# Exploring changes to a minibinder against a DUF192 protein

The target was a DUF192 domain-containing protein from Chloroflexota, or possibly one domain of it.

Target sequence: MTRIATIQNRTKPLTAPIHAQNCADFWSKFRGLMLQKSIPLDGGALLAEDKNSRMNASIHMLFMRFDIAAIWIDSNMKVVDVQVAHRWRLAYLPAKPARYILEAHVNQAKYFRIGDQVSITYD

Starting binder sequence: GRLFPDFSGPNPKEEYEEMLERLKEAFEEMMEMADDEDDEELKEAAREQYEEFKEILKEQYERAEAQ

In silico complex, binder last:
């Protein structure tokens, strides 16, 4: 089954792709990046939902050891929110309904803006 | 990770109980790592997060049962 999702910012095509762990089942979506010491600059986790939802796209930072870039993407592959999620605050909600949540290295936040079009490719 | 589990599978109670077990295992692993690093601040944060998240899970499970 698919283990890696590749996210490319099509609006900013010079941006390097992100290679995220694909988190599609109940348990992998719960875990996300929990307990990891660090992630590479181009790494992260992609949480995938069945439809656009604010509630289903809300994330926890439970037992996180580092800050992340939380990038919310809707079913039209459009970025609808970007936040830096700090490891000391437990919960983050997107400003708009989203279907995908990209939990990426914190330095990735500056490469995504609301309205950007992305692509998600599964291995 | 996903904040609000919806407990929509065929066995919502089993999903809830399994999530509580995994939460406890993750908490114990975090406490061990913090203890190994002698990081009391991390241990206190983990305890607070563990208790807070148990309440989130309970509320979500109770909502799923009411539907």
């Amino acid at each position: 089954m698919t283990r890696i999702a590749t996210i490319q910012n099509r609006t900013k095509p010079l941006t390097a792709p992100i290679h995220a762990q694909n988190c599609a089942d109940f348990w992998s979506k719960f875990r996300g990046l929990m307990l990891q010491k660090s992630i590479p600059l181009d790494g992260g986790a992609l949480l995938a939902e069945d439809k656009n939802s604010r509630m289903n796209a809300s994330i926890h930072m439970l037992f996180m050891r580092f800050d992340i870039a939380a990038i919310w993407i809707d079913s039209n592959m459009k970025v609808v929110d970007v936040q830096v999620a700090h490891r000391w605050r437990l919960a983050y909600l997107p400003a708009k309904p989203a279907r995908y949540i990209l939990e990426a290295h914190v330095n990735q936040a500056k490469y995504f803006r609301i309205g950007d079009q992305v692509s998600i490719t599964y291995d | 990770g996903r904040l609000f589990p919806d407990f929509s599978g065929p066995n919502p109670k089993e999903e809830y109980e399994e999530m509580l077990e995994r939460l406890k295992e993750a908490f114990e692993e975090m406490m061990e790592m913090a203890d190994d690093e002698d990081d009391e601040e991390l241990k206190e944060a983990a305890r607070e997060q563990y208790e807070e998240f148990k309440e989130i899970l309970k509320e979500q499970y109770e909502r799923a049962e009411a539907q």

Every structure and binding outcome described here was computed rather than measured.

## 1. P5V and A46G

Together, P5V and A46G gave a far better predicted binder than the starting design, and both were carried forward. In the binder's N-terminal loop, Val5 lay against target Phe26, as proline had. In its second helix, Gly46 nearly gave up alanine's contact with target Phe63, while binder Gln49 shifted its packing from target Leu62 to Phe63. Removing a methyl group may have let the helix settle differently, but neither change was tested alone.

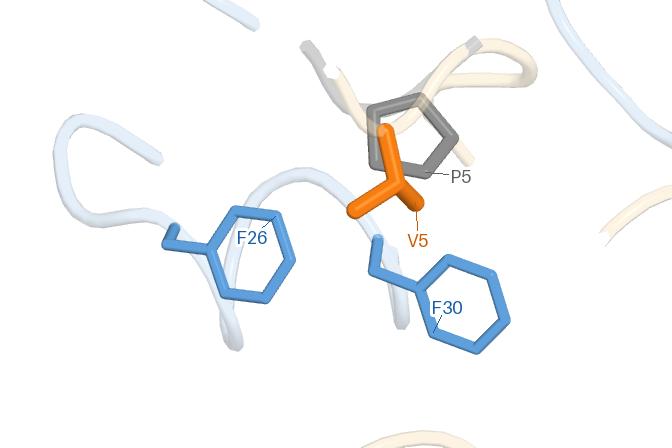
P5V beside target Phe26 and Phe30, with the old side chain gray, the new one orange and target residues blue. Each close-up shows one of several predicted models, with close polar atoms joined by dashes; the text counts only contacts that most of the models share.

## 2. E15F

E15F strengthened the modelled interaction and joined the best design so far. Glu15, in the binder's first helix, had made no lasting target contact, whereas phenylalanine rested against target Phe26 and Trp27. This aromatic patch probably suited an uncharged side chain better than a carboxylate.

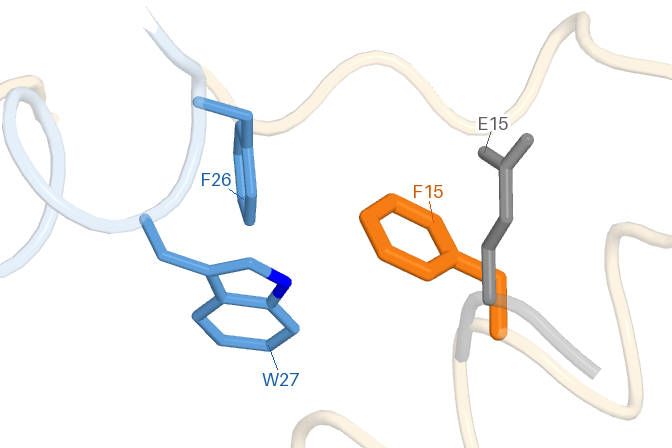
E15F with target Phe26 and Trp27.

## 3. M30F

M30F was predicted to be neutral and was not kept. Methionine and phenylalanine both met target Leu35 and Phe63 from the first helix, suggesting that the original side chain already covered this hydrophobic surface adequately.

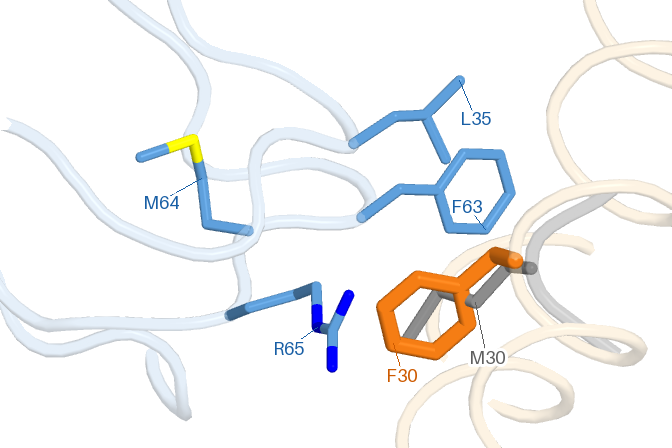
M30F with target Leu35, Phe63, Met64 and Arg65.

## 4. R2D

The calculation disfavored R2D, and it was dropped. Arg2, in the binder's loop, had formed a salt bridge with target Glu49 and a hydrogen bond with target Asn56. Aspartate kept the backbone hydrogen bond to target Lys29 but lost those side-chain interactions and put negative charge near target Glu49. That cost apparently outweighed removing a positive charge from beside the lysine.

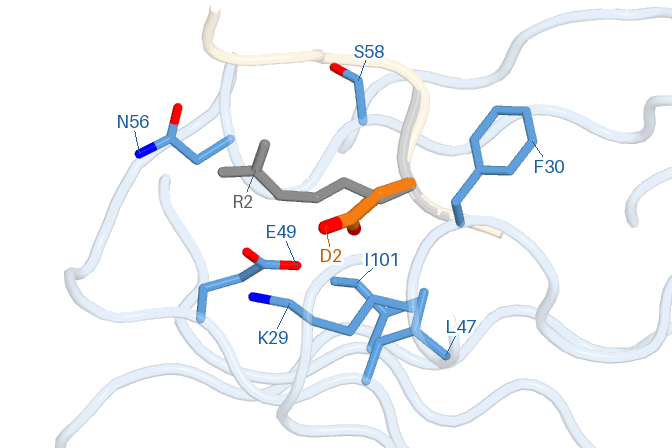
R2D among target residues including Lys29, Glu49 and Asn56.

## 5. R22L and Y50M

With R22L and Y50M, the modelled interaction became much weaker, so neither was retained. Binder Leu22 still touched target Trp27 from the first helix, and binder Met50 still touched target Phe63 from the second. Elsewhere, binder Glu18 lost target Trp27 and binder Gln49 lost target Leu90. These modest differences did not explain so large a drop or show which change caused it.

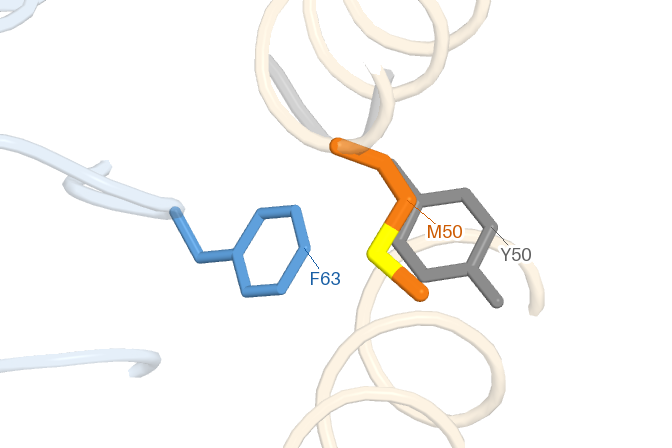
Y50M beside target Phe63.

## 6. R2M and Q49Y

The candidate carrying R2M and Q49Y was a far poorer predicted binder and was set aside. Binder Met2 found hydrophobic contacts with target Leu47 and Ile101 but could not reproduce arginine's salt bridge or side-chain hydrogen bond. Binder Gln49 had hydrogen-bonded to the target backbone at Phe63 and Arg87, whereas tyrosine bonded at Trp88 and Arg89. Either disruption could have contributed.

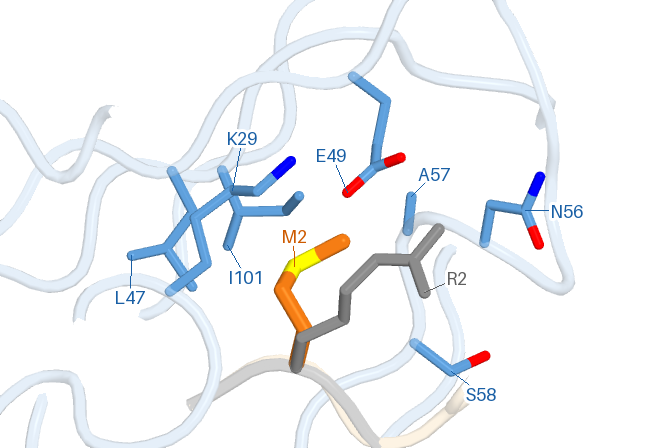
R2M with target residues including Lys29, Leu47, Glu49 and Ile101.

## 7. L3E and Y50H

L3E with Y50H was predicted to be highly deleterious, and the pair was discarded. Binder Leu3 had lain along target Ser58, Ile59 and His60, with a backbone hydrogen bond to Ser58. Glutamate only grazed the target, and neighbouring binder residues Gly1 and Arg2 lost their backbone hydrogen bonds too. A charge at this packing position may have dislodged the N-terminus, although binder His50 also kept little of tyrosine's contact with target Phe63.

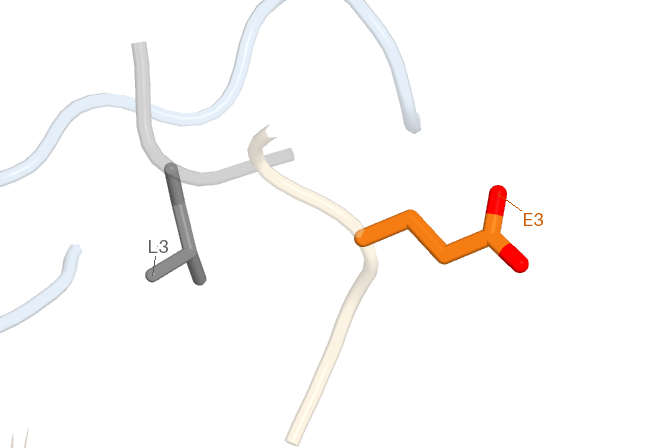
L3E, with the old binder overlaid on the new pose and no target residue near enough to draw.

## 8. Q49Y

On its own, Q49Y greatly weakened the modelled interaction and was rejected. Tyrosine again exchanged hydrogen bonds to the target backbone at Phe63 and Arg87 for bonds at Trp88 and Arg89, and contact with target Leu62 disappeared. The bulky ring probably could not occupy glutamine's place beside target Phe63. This change was enough to account for candidate 6, leaving the effect of R2M unresolved.

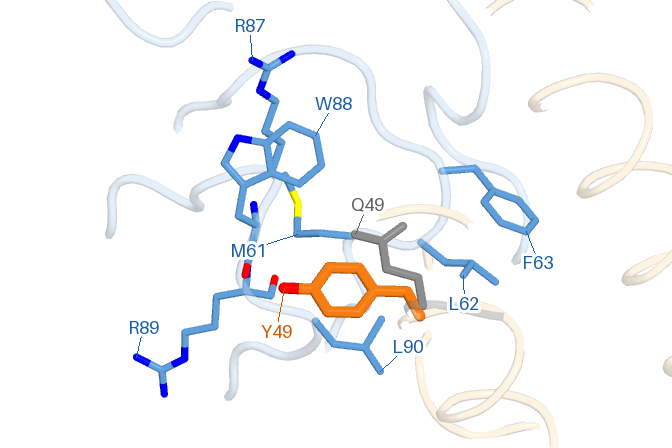
Q49Y with target residues including Leu62, Phe63, Arg87, Trp88 and Arg89.

## 9. E37A

E37A was predicted to be harmless but brought no gain, so the best design so far stood. Alanine removed the salt bridge between the binder's first helix and target Arg65. That pairing apparently added little, as often happens when water competes for charged groups.

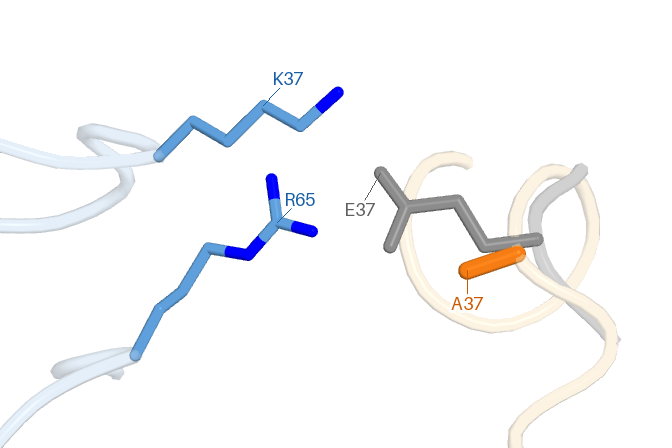
E37A near target Lys37 and Arg65.

## 10. G1H and R22L

G1H combined with R22L was strongly disfavored by the calculation and went no further. Binder His1 kept glycine's backbone hydrogen bonds and added contacts around target Arg31, Leu33 and Met64. Binder Leu22 stayed against target Trp27, but binder Phe15 and Glu18 lost touch with that ring. Since candidate 5 also carried R22L, it was a plausible cause, though never isolated. Burying a polar histidine might also have been costly.

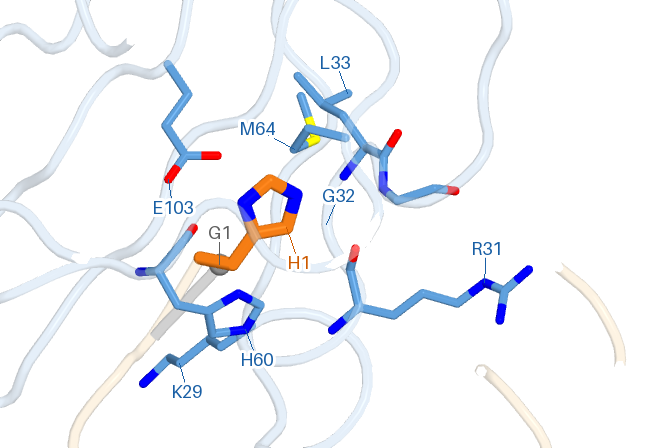
G1H with target residues including Arg31, Leu33, His60, Met64 and Glu103.

## 11. F15T and E52Q

F15T and E52Q left the modelled interaction about as strong as before and were not adopted. Binder Thr15 retained contact with target Phe26 but not Trp27, while binder Gln52 lay against target Leu90 as glutamate had. The earlier gain at position 15 may therefore have come from reaching target Phe26 or removing a charge, without requiring an aromatic ring.

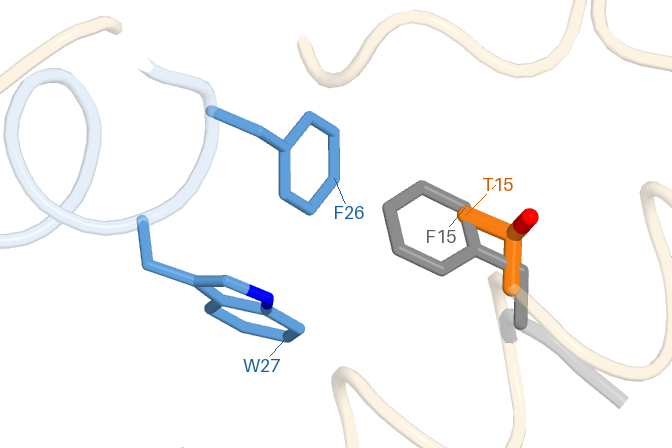
F15T beside target Phe26 and Trp27.

## 12. E52L

The calculation was indifferent to E52L, and glutamate stayed. Leucine touched target Leu90 from the second helix, just as glutamate and glutamine had. Their shared aliphatic portion probably sufficed for this contact, regardless of charge.

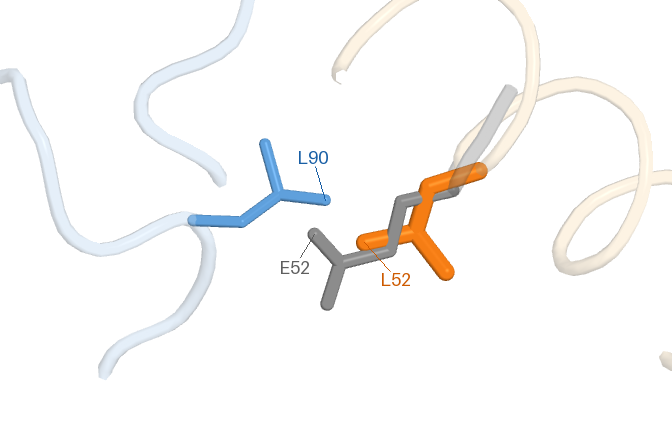
E52L beside target Leu90.

## 13. A26L and Q49E

A26L and Q49E were jointly predicted to be beneficial, making this candidate the best design so far. In the first helix, binder Leu26 kept alanine's contact with target Phe63 and extended to target Met34. Binder Glu49 preserved the hydrogen bond to the target's Phe63 backbone and packed against that residue, giving up target Leu62, Arg87 and Leu90. A salt bridge also appeared between binder Glu29 and target Arg31. Fuller hydrophobic packing was a plausible reason for the gain, but the changes' contributions could not be separated.

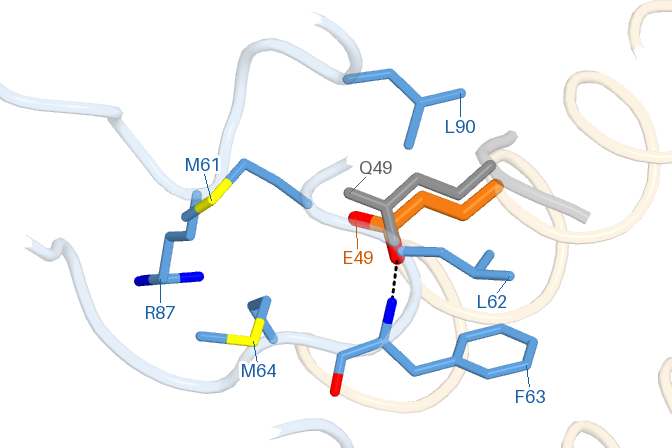
Q49E with target residues including Leu62, Phe63, Arg87 and Leu90.

## 14. M30F

Tried in this new background, M30F again made no appreciable difference to predicted binding and was left out. The ring met target Leu35 and Phe63, as methionine did. Binder Glu29 lost its salt bridge with target Arg31, suggesting that this pairing was dispensable too.

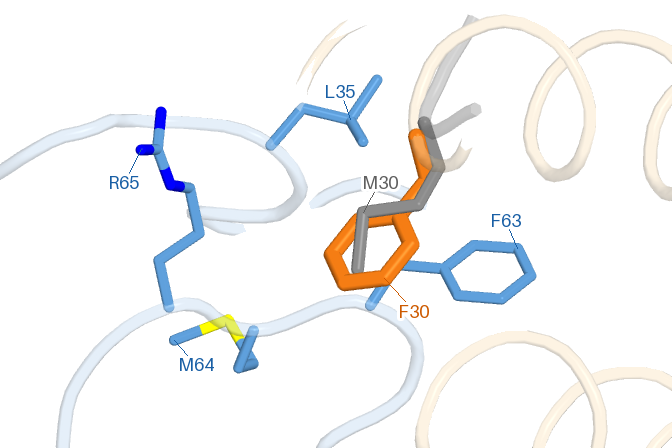
M30F alongside target Leu35, Phe63, Met64 and Arg65.

## 15. E21R and D35E

E21R and D35E produced a comparable predicted binder and were not carried forward. Neither first-helix position engaged the target consistently before or after the changes, which fitted the neutral result.

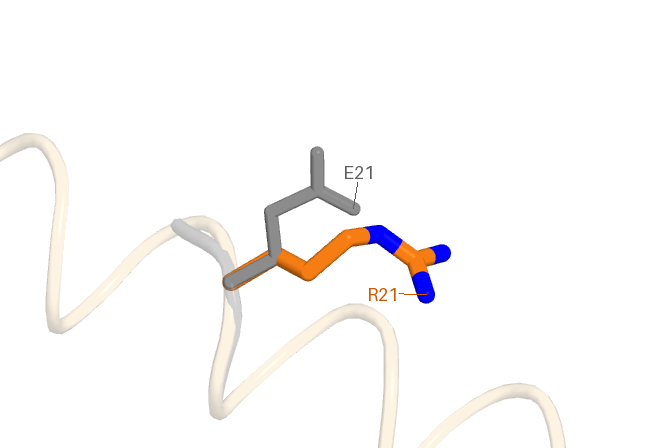
E21R, with no target residue close enough to show.

## 16. L3F and I56V

The pair L3F and I56V was predicted to be neutral, leaving the best design so far in place. Binder Phe3 preserved leucine's backbone hydrogen bond and packing and also reached target Ala91. In the second helix, the shorter binder Val56 only brushed target Leu90, which isoleucine had rested against. Each change may have been tolerated, or their effects may have cancelled.

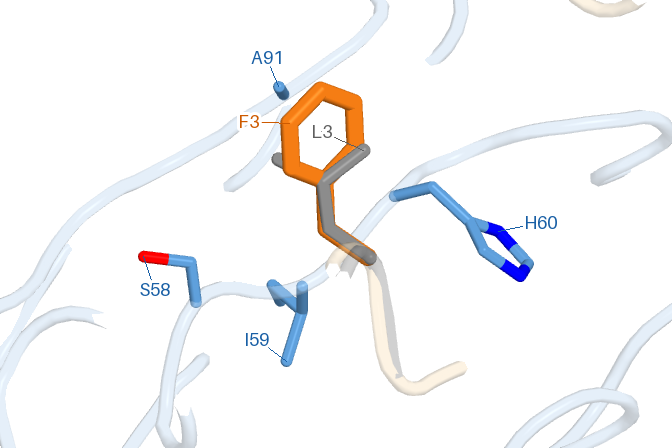
L3F with target Ser58, Ile59, His60 and Ala91.

## The final design

Candidate 13 was the best overall, carrying P5V, E15F, A26L, A46G and Q49E. It was a far better predicted binder than the starting design, and its interface was modelled with confidence.

Final binder sequence: GRLFVDFSGPNPKEFYEEMLERLKELFEEMMEMADDEDDEELKEAGREEYEEFKEILKEQYERAEAQ

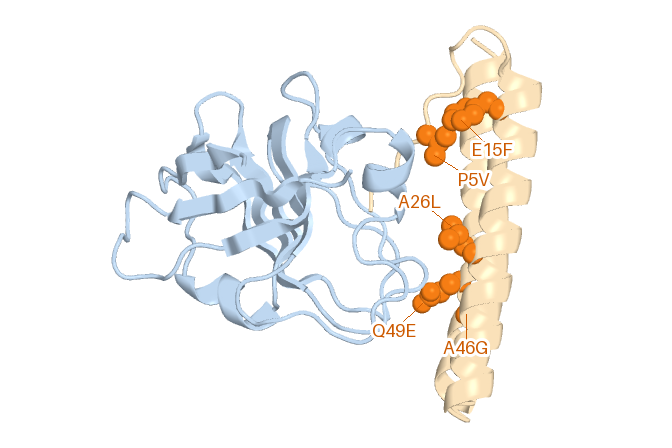
The final complex, with the target pale blue, the binder pale orange and side chains that differ from the start as orange spheres.

## What this target wants from a binder

The predictions favored an N-terminus whose first three residues hydrogen-bonded through their backbone to target His60, Glu103, Lys29 and Ser58. Arginine suited binder position 2, opposite target Glu49, and a hydrophobic side chain suited position 3.

They also favored covering two hydrophobic patches. Binder Val5, Phe15, Met19 and Arg22 covered the patch formed by target Phe26, Trp27 and Phe30, with an uncharged residue apparently preferred at position 15. Binder Leu26, Phe27, Met30 and Tyr50 surrounded target Phe63, whose backbone was reached by glutamine or glutamate at binder position 49. Glycine at binder position 46 was favored together with Val5.

The changes to avoid, by these predictions, were aspartate at binder position 2 and tyrosine at 49. L3E, R22L, G1H and replacements of binder Tyr50 also warranted caution, though they were disfavored only in pairs. Salt bridges to target Arg31 and Arg65 appeared optional, and extra contacts did not reliably mean stronger predicted binding.